Mutating a small binder against a bacterial cupin

The binder covers a broad surface of a bacterial cupin domain-containing protein: a histidine-lined pocket, a hydrophobic patch on a beta sheet, and an exposed strand edge with charged side chains nearby. The structures here are models, so every effect on binding is a prediction and none is a measurement.

Target sequence: MGHGERFASRVALIAPKVGAQKLGYNVTIIPPGKRAFPLHNHHVNEEMFFVLEGEGELRLRDERHPIRRGDVIACPPGGPESAHQIINTSDSVELKLFAVSTKMMPEVVDYPDSGRFGVLAELGTDAEGKPRTFRYIGREKESLDYWEGNE

Starting binder: SEYTEEELQGMTIDQLMAVMDGQEIEVVEEDFDFEEAIKSILSDPEERAAMKEAPVRVLAGSGDGKGIVKMTLVDFIRAAAPFNPAARELAKQL

Co-folded model of the target and the binder:
């Protein structure tokens, strides 16, 4: 499960089993040779990981750090200079992480490897009374002129 | 794929954004034993020696802009001792 040849993950739920209200957390399992996500940073939400089993590599922007069982990885909010990616560099062993994050909205994420950003927001309710989710992935350089359509 | 409210509640912000973008993340029934994992690390003489020599690393992307904040496992156990009986017992062994 995942995307393409480089991305895959599975999750074993924890948070709903123990009554979580504001945090998401689970055991995230990354198969050999895979990543769960592109290199990214969050502007609003904070993440934390604890390596439960296996080994791998942490990309922090332009640096690569070996990680092993027992390591704590803290990802507070920040810009692209703080971008992170966890990689299972093993050929045969699964990487298991206790993964935790806040889940505040709105959120803005940068994806420095592809020059993109993402937005996730809840903008009121739809006609059925459900939260209206706004999602957008774009490139800053494709921004439209502020005055376009208002000349 | 559709996810239940419970499944979405258990996801981190990364996972939420990914599934909303159409990535499939398999939700599995795995009974991970956190206590056994921690005991296994702490009871292995080679692992214990390695942990005292190589501190528990807090690798931060955006703290004060320096990246890595280091705290030894010993420091962590001692900090938790006032609030946790098991940590107090471990602290006595240090």
């Amino acid at each position: 499960m995942g995307h393409g040849e480089r991305f895959a993950s599975r999750v074993a739920l924890i948070a709903p089993k123990v009554g979580a209200q504001k945090l998401g957390y689970n055991v995230t399992i990354i198969p050999p040779g895979k990543r769960a996500f592109p290199l990214h940073n969050h502007h609003v939400n904070e993440e934390m990981f604890f390596v439960l089993e296996g080994e791998g590599e942490l990309r922090l922007r332009d640096e690569r750090h070996p990680i092993r069982r027992g390591d704590v990885i803290a990802c507070p909010p920040g810009g692209p200079e703080s971008a992170h990616q966890i990689i299972n560099t093993s050929d045969s062993v699964e990487l298991k992480l206790f993964a935790v994050s806040t889940k505040m909205m709105p959120e803005v994420v940068d994806y420095p490897d592809s020059g993109r950003f993402g937005v996730l927001a809840e903008l009121g309710t739809d006609a059925e009374g459900k939260p209206r989710t706004f999602r957008y992935i774009g490139r800053e350089k494709e921004s439209l002129d502020y005055w376009e359509g208002n000349e | 794929s559709e996810y239940t409210e419970e499944e979405l509640q258990g996801m981190t912000i990364d996972q939420l954004m990914a599934v909303m973008d159409g990535q499939e993340i398999e939700v599995v029934e795995e009974d991970f034993d956190f206590e056994e994992a921690i005991k296994s690390i702490l009871s292995d003489p080679e692992e214990r020696a390695a942990m005292k020599e190589a501190p528990v690393r807090v690798l931060a992307g955006s703290g004060d802009g320096k990246g890595i904040v280091k705290m030894t496992l010993v420091d962590f156990i001692r900090a938790a001792a006032p609030f946790n009986p098991a940590a107090r017992e471990l602290a006595k062994q240090l």

Each trial mutates the binder and is compared with the parent, the best design so far.

What does F32->V/S62->G do? In the binder's loops, F32 rests on target V27, L52 and K96, while S62 only brushes target S82. Predicted affinity is essentially unchanged, and the parent stays. Valine keeps only the V27 contact, which suggests that the full aromatic ring is dispensable here.

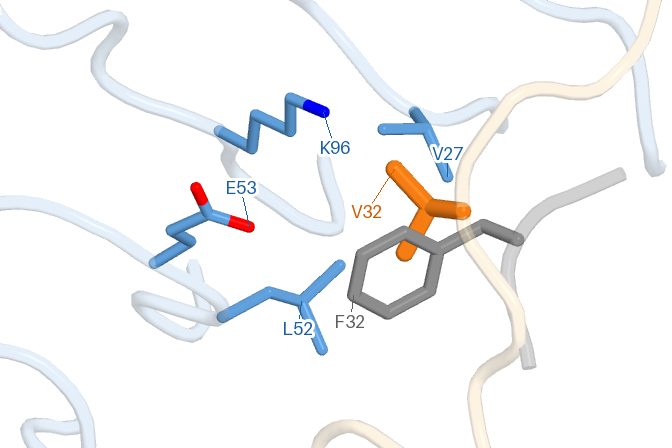
F32->V beside target V27, L52 and K96, with the old side chain gray, the new one orange and target residues blue. Throughout, dashed lines are the polar contacts of just the one model drawn; some don't hold up in repeat predictions, and the text doesn't count them.

How does D21->G fare, given that this aspartate in the second helix forms a salt bridge with target R135? Computed binding holds about level, so the mutation is set aside. Glycine hardly reaches R135. The ion pair may be worth little, as is common when water competes for both charges.

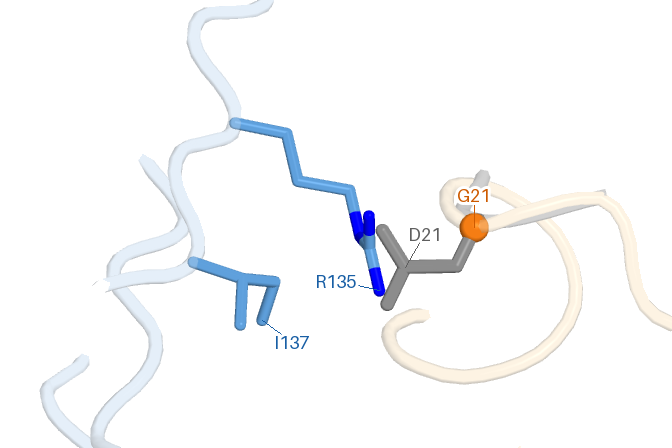
D21->G near target R135 and I137.

What follows from A37->V/A60->S? A37, in the third helix, has no lasting target contact, and A60, in the first strand, grazes target L60, A74 and P76. Predicted affinity increases, and this design becomes the parent. V37 now meets target L52, while S60 lies lightly against target L60, E81 and S82. The binder's K70 and M71 also settle against target D71 and V72. Better hydrophobic filling by valine is plausible, but neither mutation is tested alone.

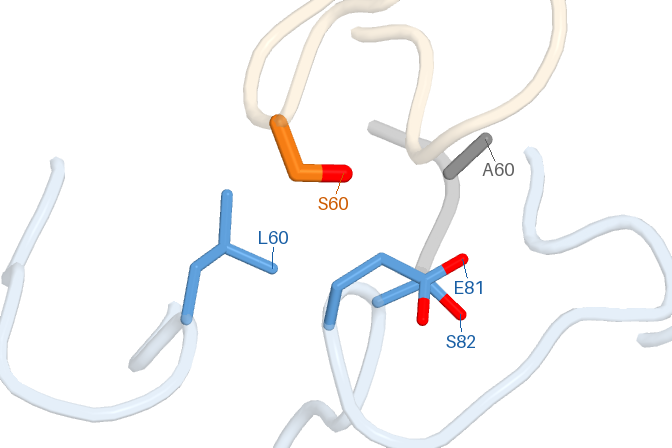
A60->S with target L60, E81 and S82, the old binder overlaid on the new pose.

Where does E7->D/K70->S lead? E7, in the first helix, leans on target L13, and K70, in the second strand, touches target I67 and pairs with D71. The pair is expected to hurt, and the parent stands. D7 scarcely reaches L13, S70 has no stable partner, and the binder's V37 leaves target L52. Either shortened side chain could be responsible.

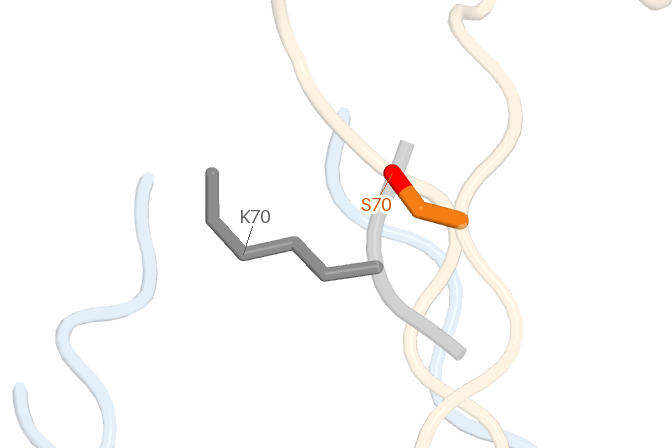
K70->S with the old binder overlaid on the new pose and no target residue near enough to draw.

What about E30->L/S40->D/T72->I? The loop residue E30 forms a salt bridge with target K96, S40 in the third helix hydrogen-bonds to target R69, and T72 in the second strand skims target G70 and V72. Computed binding goes down, so none is kept. L30 finds target A12 and V27, but D40 makes no salt bridge with R69, and I72 adds little. The new hydrophobic contacts may not repay the two polar links given up.

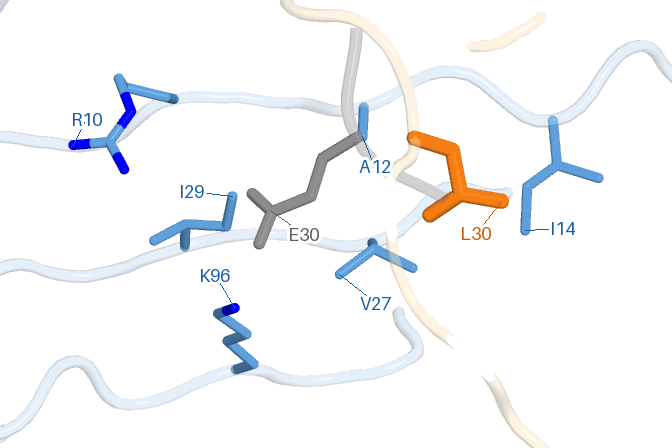
E30->L among target A12, V27, I29 and K96.

What happens with I13->S, in the second helix, where isoleucine nestles against target H42, N45 and S101? Predicted affinity decreases, and the parent remains. Serine keeps the backbone hydrogen bond to S101 and adds a bond to N45, but no longer presses on H42 or S101. Filling this space probably matters more than an extra polar bond.

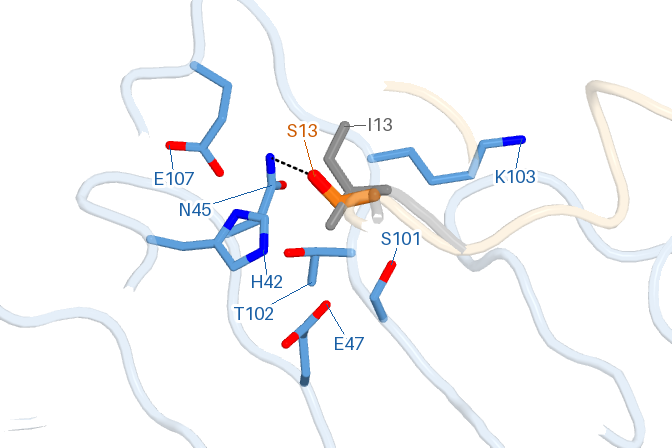
I13->S beside target H42, N45 and S101.

How does the design respond to F32->G/I41->Q? F32 lies on target V27 and K96, and I41, in the third helix, on target F50, R69 and G70. Computed binding goes down sharply, and both are discarded. Neither new residue holds a contact, and the binder's F34 loses target I14 and F98. A more flexible loop and a polar amide at a hydrophobic site could both loosen this region.

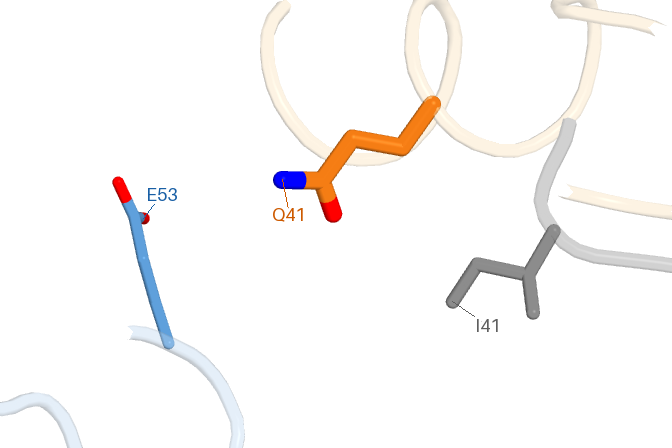
I41->Q with target E53, the old binder overlaid on the new pose.

And E7->D/I41->L, with E7 on target L13 and I41 on target F50, R69 and G70? This combination is expected to hurt, leaving the parent in place. D7 again falls short of L13, and leucine retains only R69. Isoleucine's shape may matter as well as its hydrophobicity, although the mutation at position 7 could also account for the result.

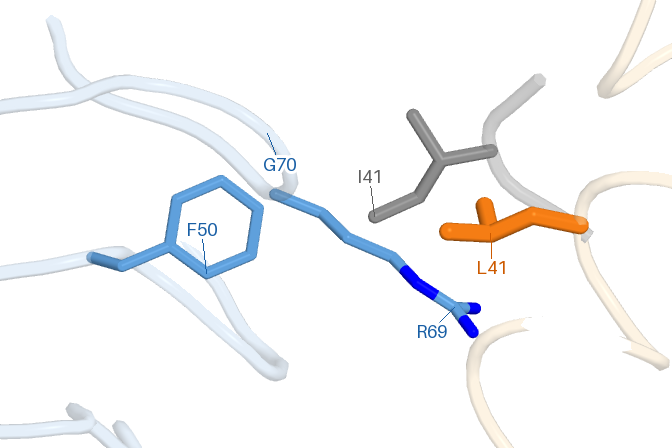
I41->L near target F50, R69 and G70.

What comes of D21->G/F32->V/E53->A? D21 pairs with target R135, F32 touches target V27 and K96, and E53, in the fourth helix, has no regular partner. Predicted affinity increases, and all three pass into the new parent. G21 gives up the salt bridge, V32 keeps V27, and A53 stays clear of the target. Elsewhere, the binder's M17 gains target G118, M20 takes over from it against target R135, and E30 gains target A12. Small readjustments may be the cause, but no single mutation can be credited.

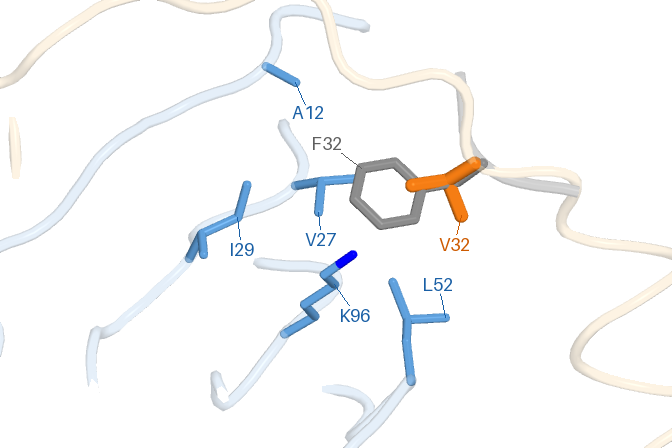
F32->V among target A12, V27, L52 and K96.

What is the effect of S62->A, at a loop serine that just grazes target E81? Computed binding goes down, and serine is retained. Alanine has no persistent contact, and the binder's M51 slips off target G70. These small differences do not readily explain the loss, especially as glycine was tolerated here alongside F32->V.

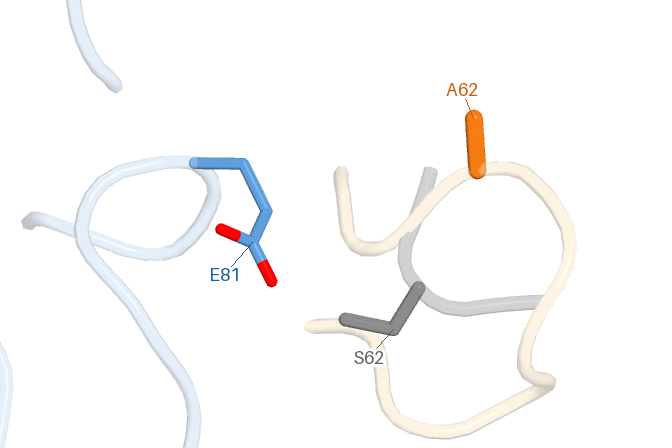
S62->A near target E81.

How does I13->T/M51->Y turn out? I13 sits against target H42, N45 and S101, and M51, in the fourth helix, covers target G70. Predicted affinity decreases steeply, so the parent is unchanged. Threonine keeps H42 and the backbone bond to S101 and adds a bond to the target's T102 backbone, but loses the other packing. Y51 finds no steady partner. As with serine, a smaller polar residue seems to underfill the site at 13, though the tyrosine may share the blame.

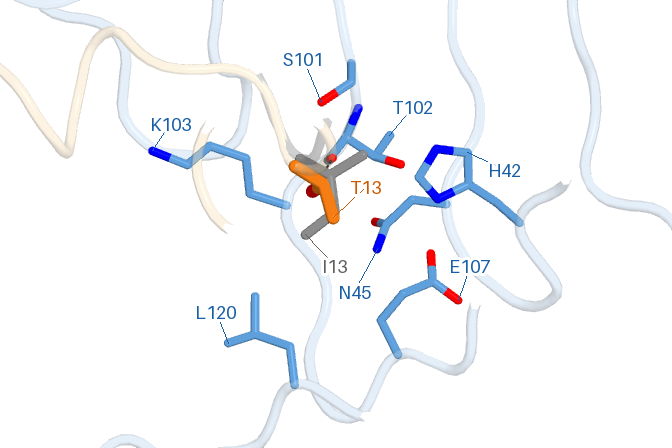
I13->T with target H42, N45, S101 and T102.

What do the models make of E30->Y/L73->T? E30 touches target A12 and I29 and pairs with K96. L73, in the fifth helix, rests on target F50 and bonds backbone to backbone with G70. The pair is expected to hurt badly and is dropped. Tyrosine lies on target A12, V27 and K96 without the salt bridge, while T73 loses both of leucine's interactions. Threonine, smaller and less suited to a helix, may dislodge this anchor, but its share is unknown.

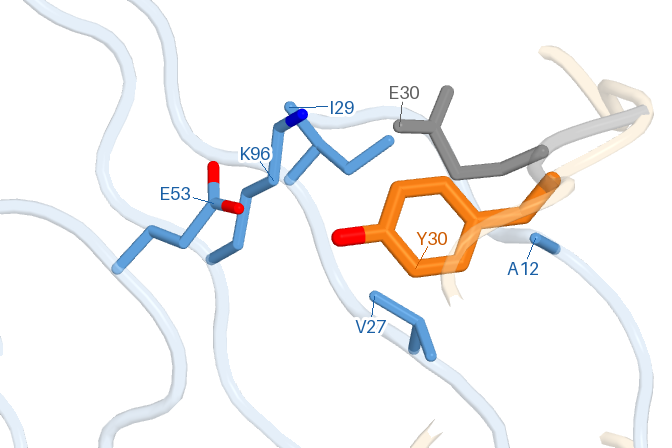
E30->Y beside target A12, V27 and K96.

What results from F34->Y/M71->I? F34, in the third helix, sits among target I14, V27, L52 and F98, and M71, in the second strand, touches and backbone-bonds to target V72. Computed binding goes down by a wide margin, and neither is adopted. I71 preserves both interactions, whereas Y34 keeps only L52. That points toward a hydroxyl fitting poorly in a hydrophobic pocket, though tyrosine is not tested separately.

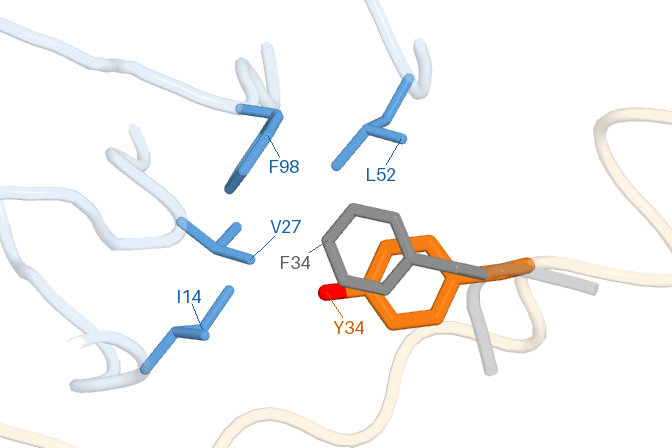
F34->Y among target I14, V27, L52 and F98.

What does E29->D change, where the loop glutamate forms a salt bridge with target K17? Predicted affinity stays about the same, as does the parent. The shorter aspartate barely reaches K17, so this ion pair appears to contribute little.

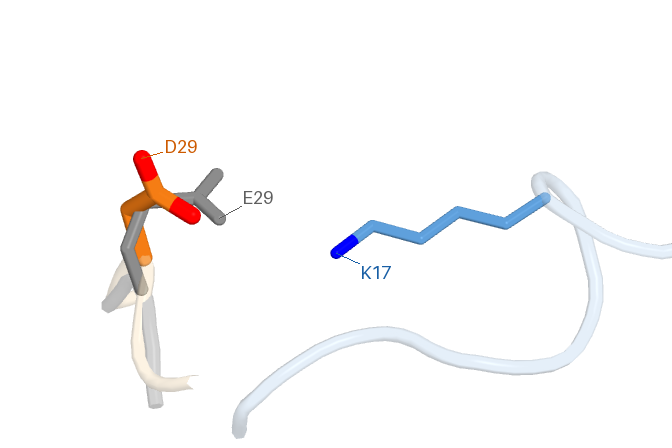
E29->D near target K17.

How does K70->G/T72->V play out in the second strand? K70 pairs with target D71 and hydrogen-bonds to the target's P66 backbone, while T72 only skims target G70, D71 and V72. Predicted affinity decreases greatly, and the parent carries on. The new glycine makes a backbone bond to target V72, but lysine's links are gone and the new valine has no stable contact. Losing those links, and placing flexible glycine in a strand, may unsettle the pairing, although the valine could contribute.

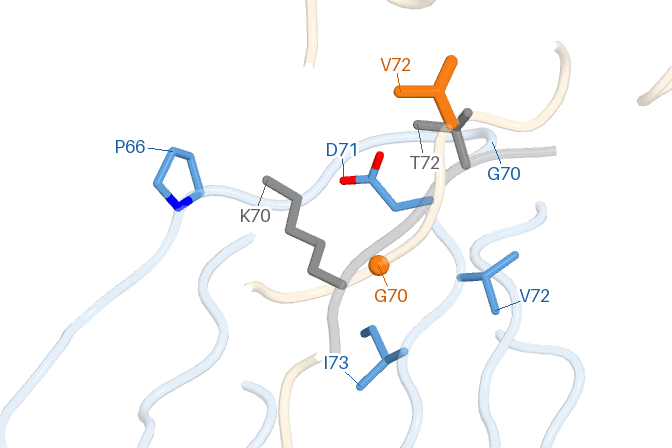
K70->G/T72->V along target P66, G70, D71 and V72.

What about the charge reversal R57->E, at a first-strand position that has no steady target contact in this parent? It is expected to help, and it gives the new parent. Glutamate makes no steady contact either, so direct interactions do not explain the gain. Some earlier models put the arginine close to target R68, making relief of charge repulsion one possibility.

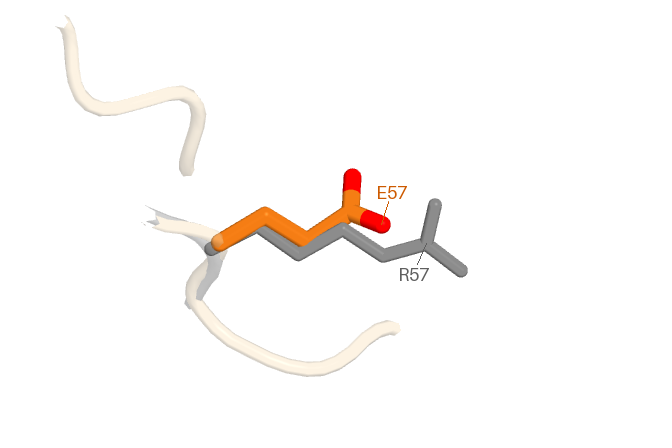
R57->E, with no target residue near enough to draw.

Where does M17->E/G67->L/T72->W take the design? M17, in the second helix, lies on target V109, G118 and L120. In the second strand, G67 brushes target A74 and P76, and T72 skims target G70, D71 and V72. Computed binding goes down heavily, so all three are rejected. E17 hydrogen-bonds to target H42 but abandons the hydrophobic contacts and approaches the like-charged target E107. L67 adds little, and W72 meets target R68. The misplaced charge is a likely cost, though it cannot be separated from the two bulky additions.

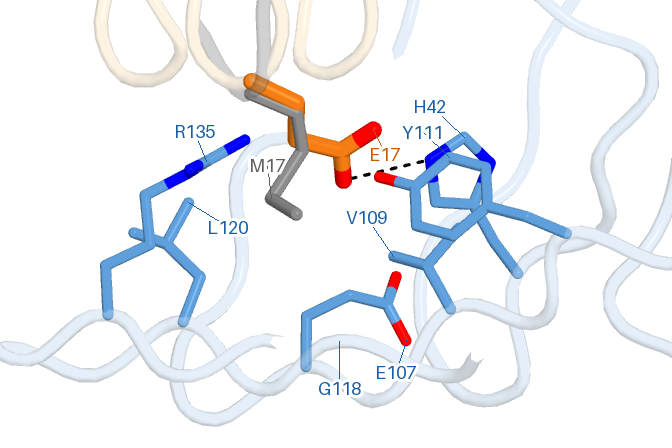
M17->E among target H42, E107, V109 and L120.

What happens under Q9->A/F76->D? Q9, in the first helix, bonds through its backbone to target K103, and F76, in the fifth, lightly touches target M48. Predicted affinity decreases, and the parent is kept. A9 preserves the backbone bond and D76 only grazes target V72, while the binder's L16, Q23 and E24 lose contacts with target K103, A36 and G2, respectively. The cause is unclear, though replacing phenylalanine with a charge could disturb the binder's own packing.

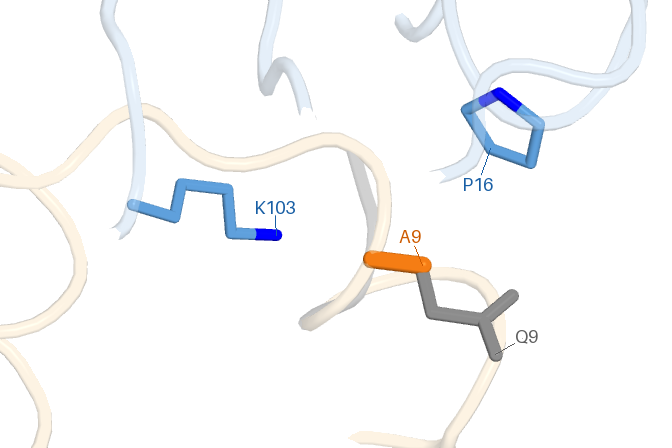
Q9->A near target P16 and K103.

The best design overall is the one produced by R57->E. It carries D21->G/F32->V/A37->V/E53->A/R57->E/A60->S, has a confidently modeled interface, and is predicted to bind far better than the starting binder.

Final binder: SEYTEEELQGMTIDQLMAVMGGQEIEVVEEDVDFEEVIKSILSDPEERAAMKAAPVEVLSGSGDGKGIVKMTLVDFIRAAAPFNPAARELAKQL

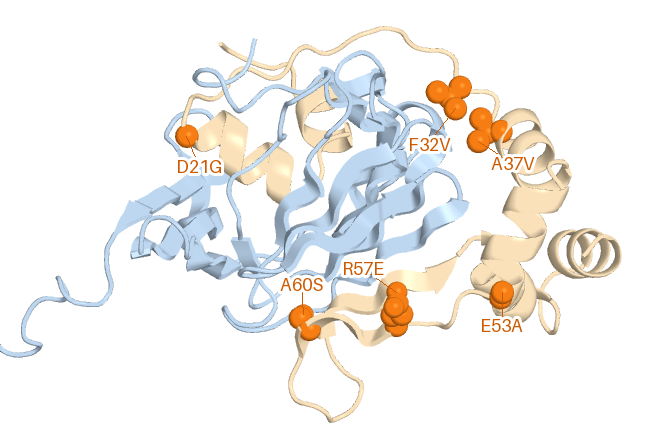
The final complex, with the target pale blue, the binder pale orange and side chains that differ from the start as orange spheres.

What does this target want from a binder? The predictions favor well-fitted hydrophobic side chains: I13 against target H42, N45 and S101, M17 on target V109 and L120, F34 among target I14, V27, L52 and F98, V37 on target L52, I41 by target R69 and G70, and L73 on target F50. Of these, only position 13 is tested alone. The final model also relies on binder D14 bonding to target H40 and H42, and on backbone pairing of binder 26 and 28 with target V11 and of binder 69, 71 and 73 with target A74, V72 and G70.

Among polar residues, the predictions favor keeping binder E30 for target K96 and K70 for target D71, along with serine over alanine at 62 and glutamate over arginine at 57. The salt bridges from binder 21 and 29 look expendable, and valine suffices at 32. The changes to avoid are polar groups at the hydrophobic anchors, a negative charge beside target E107, and, more tentatively, glycine at binder 32 or 70.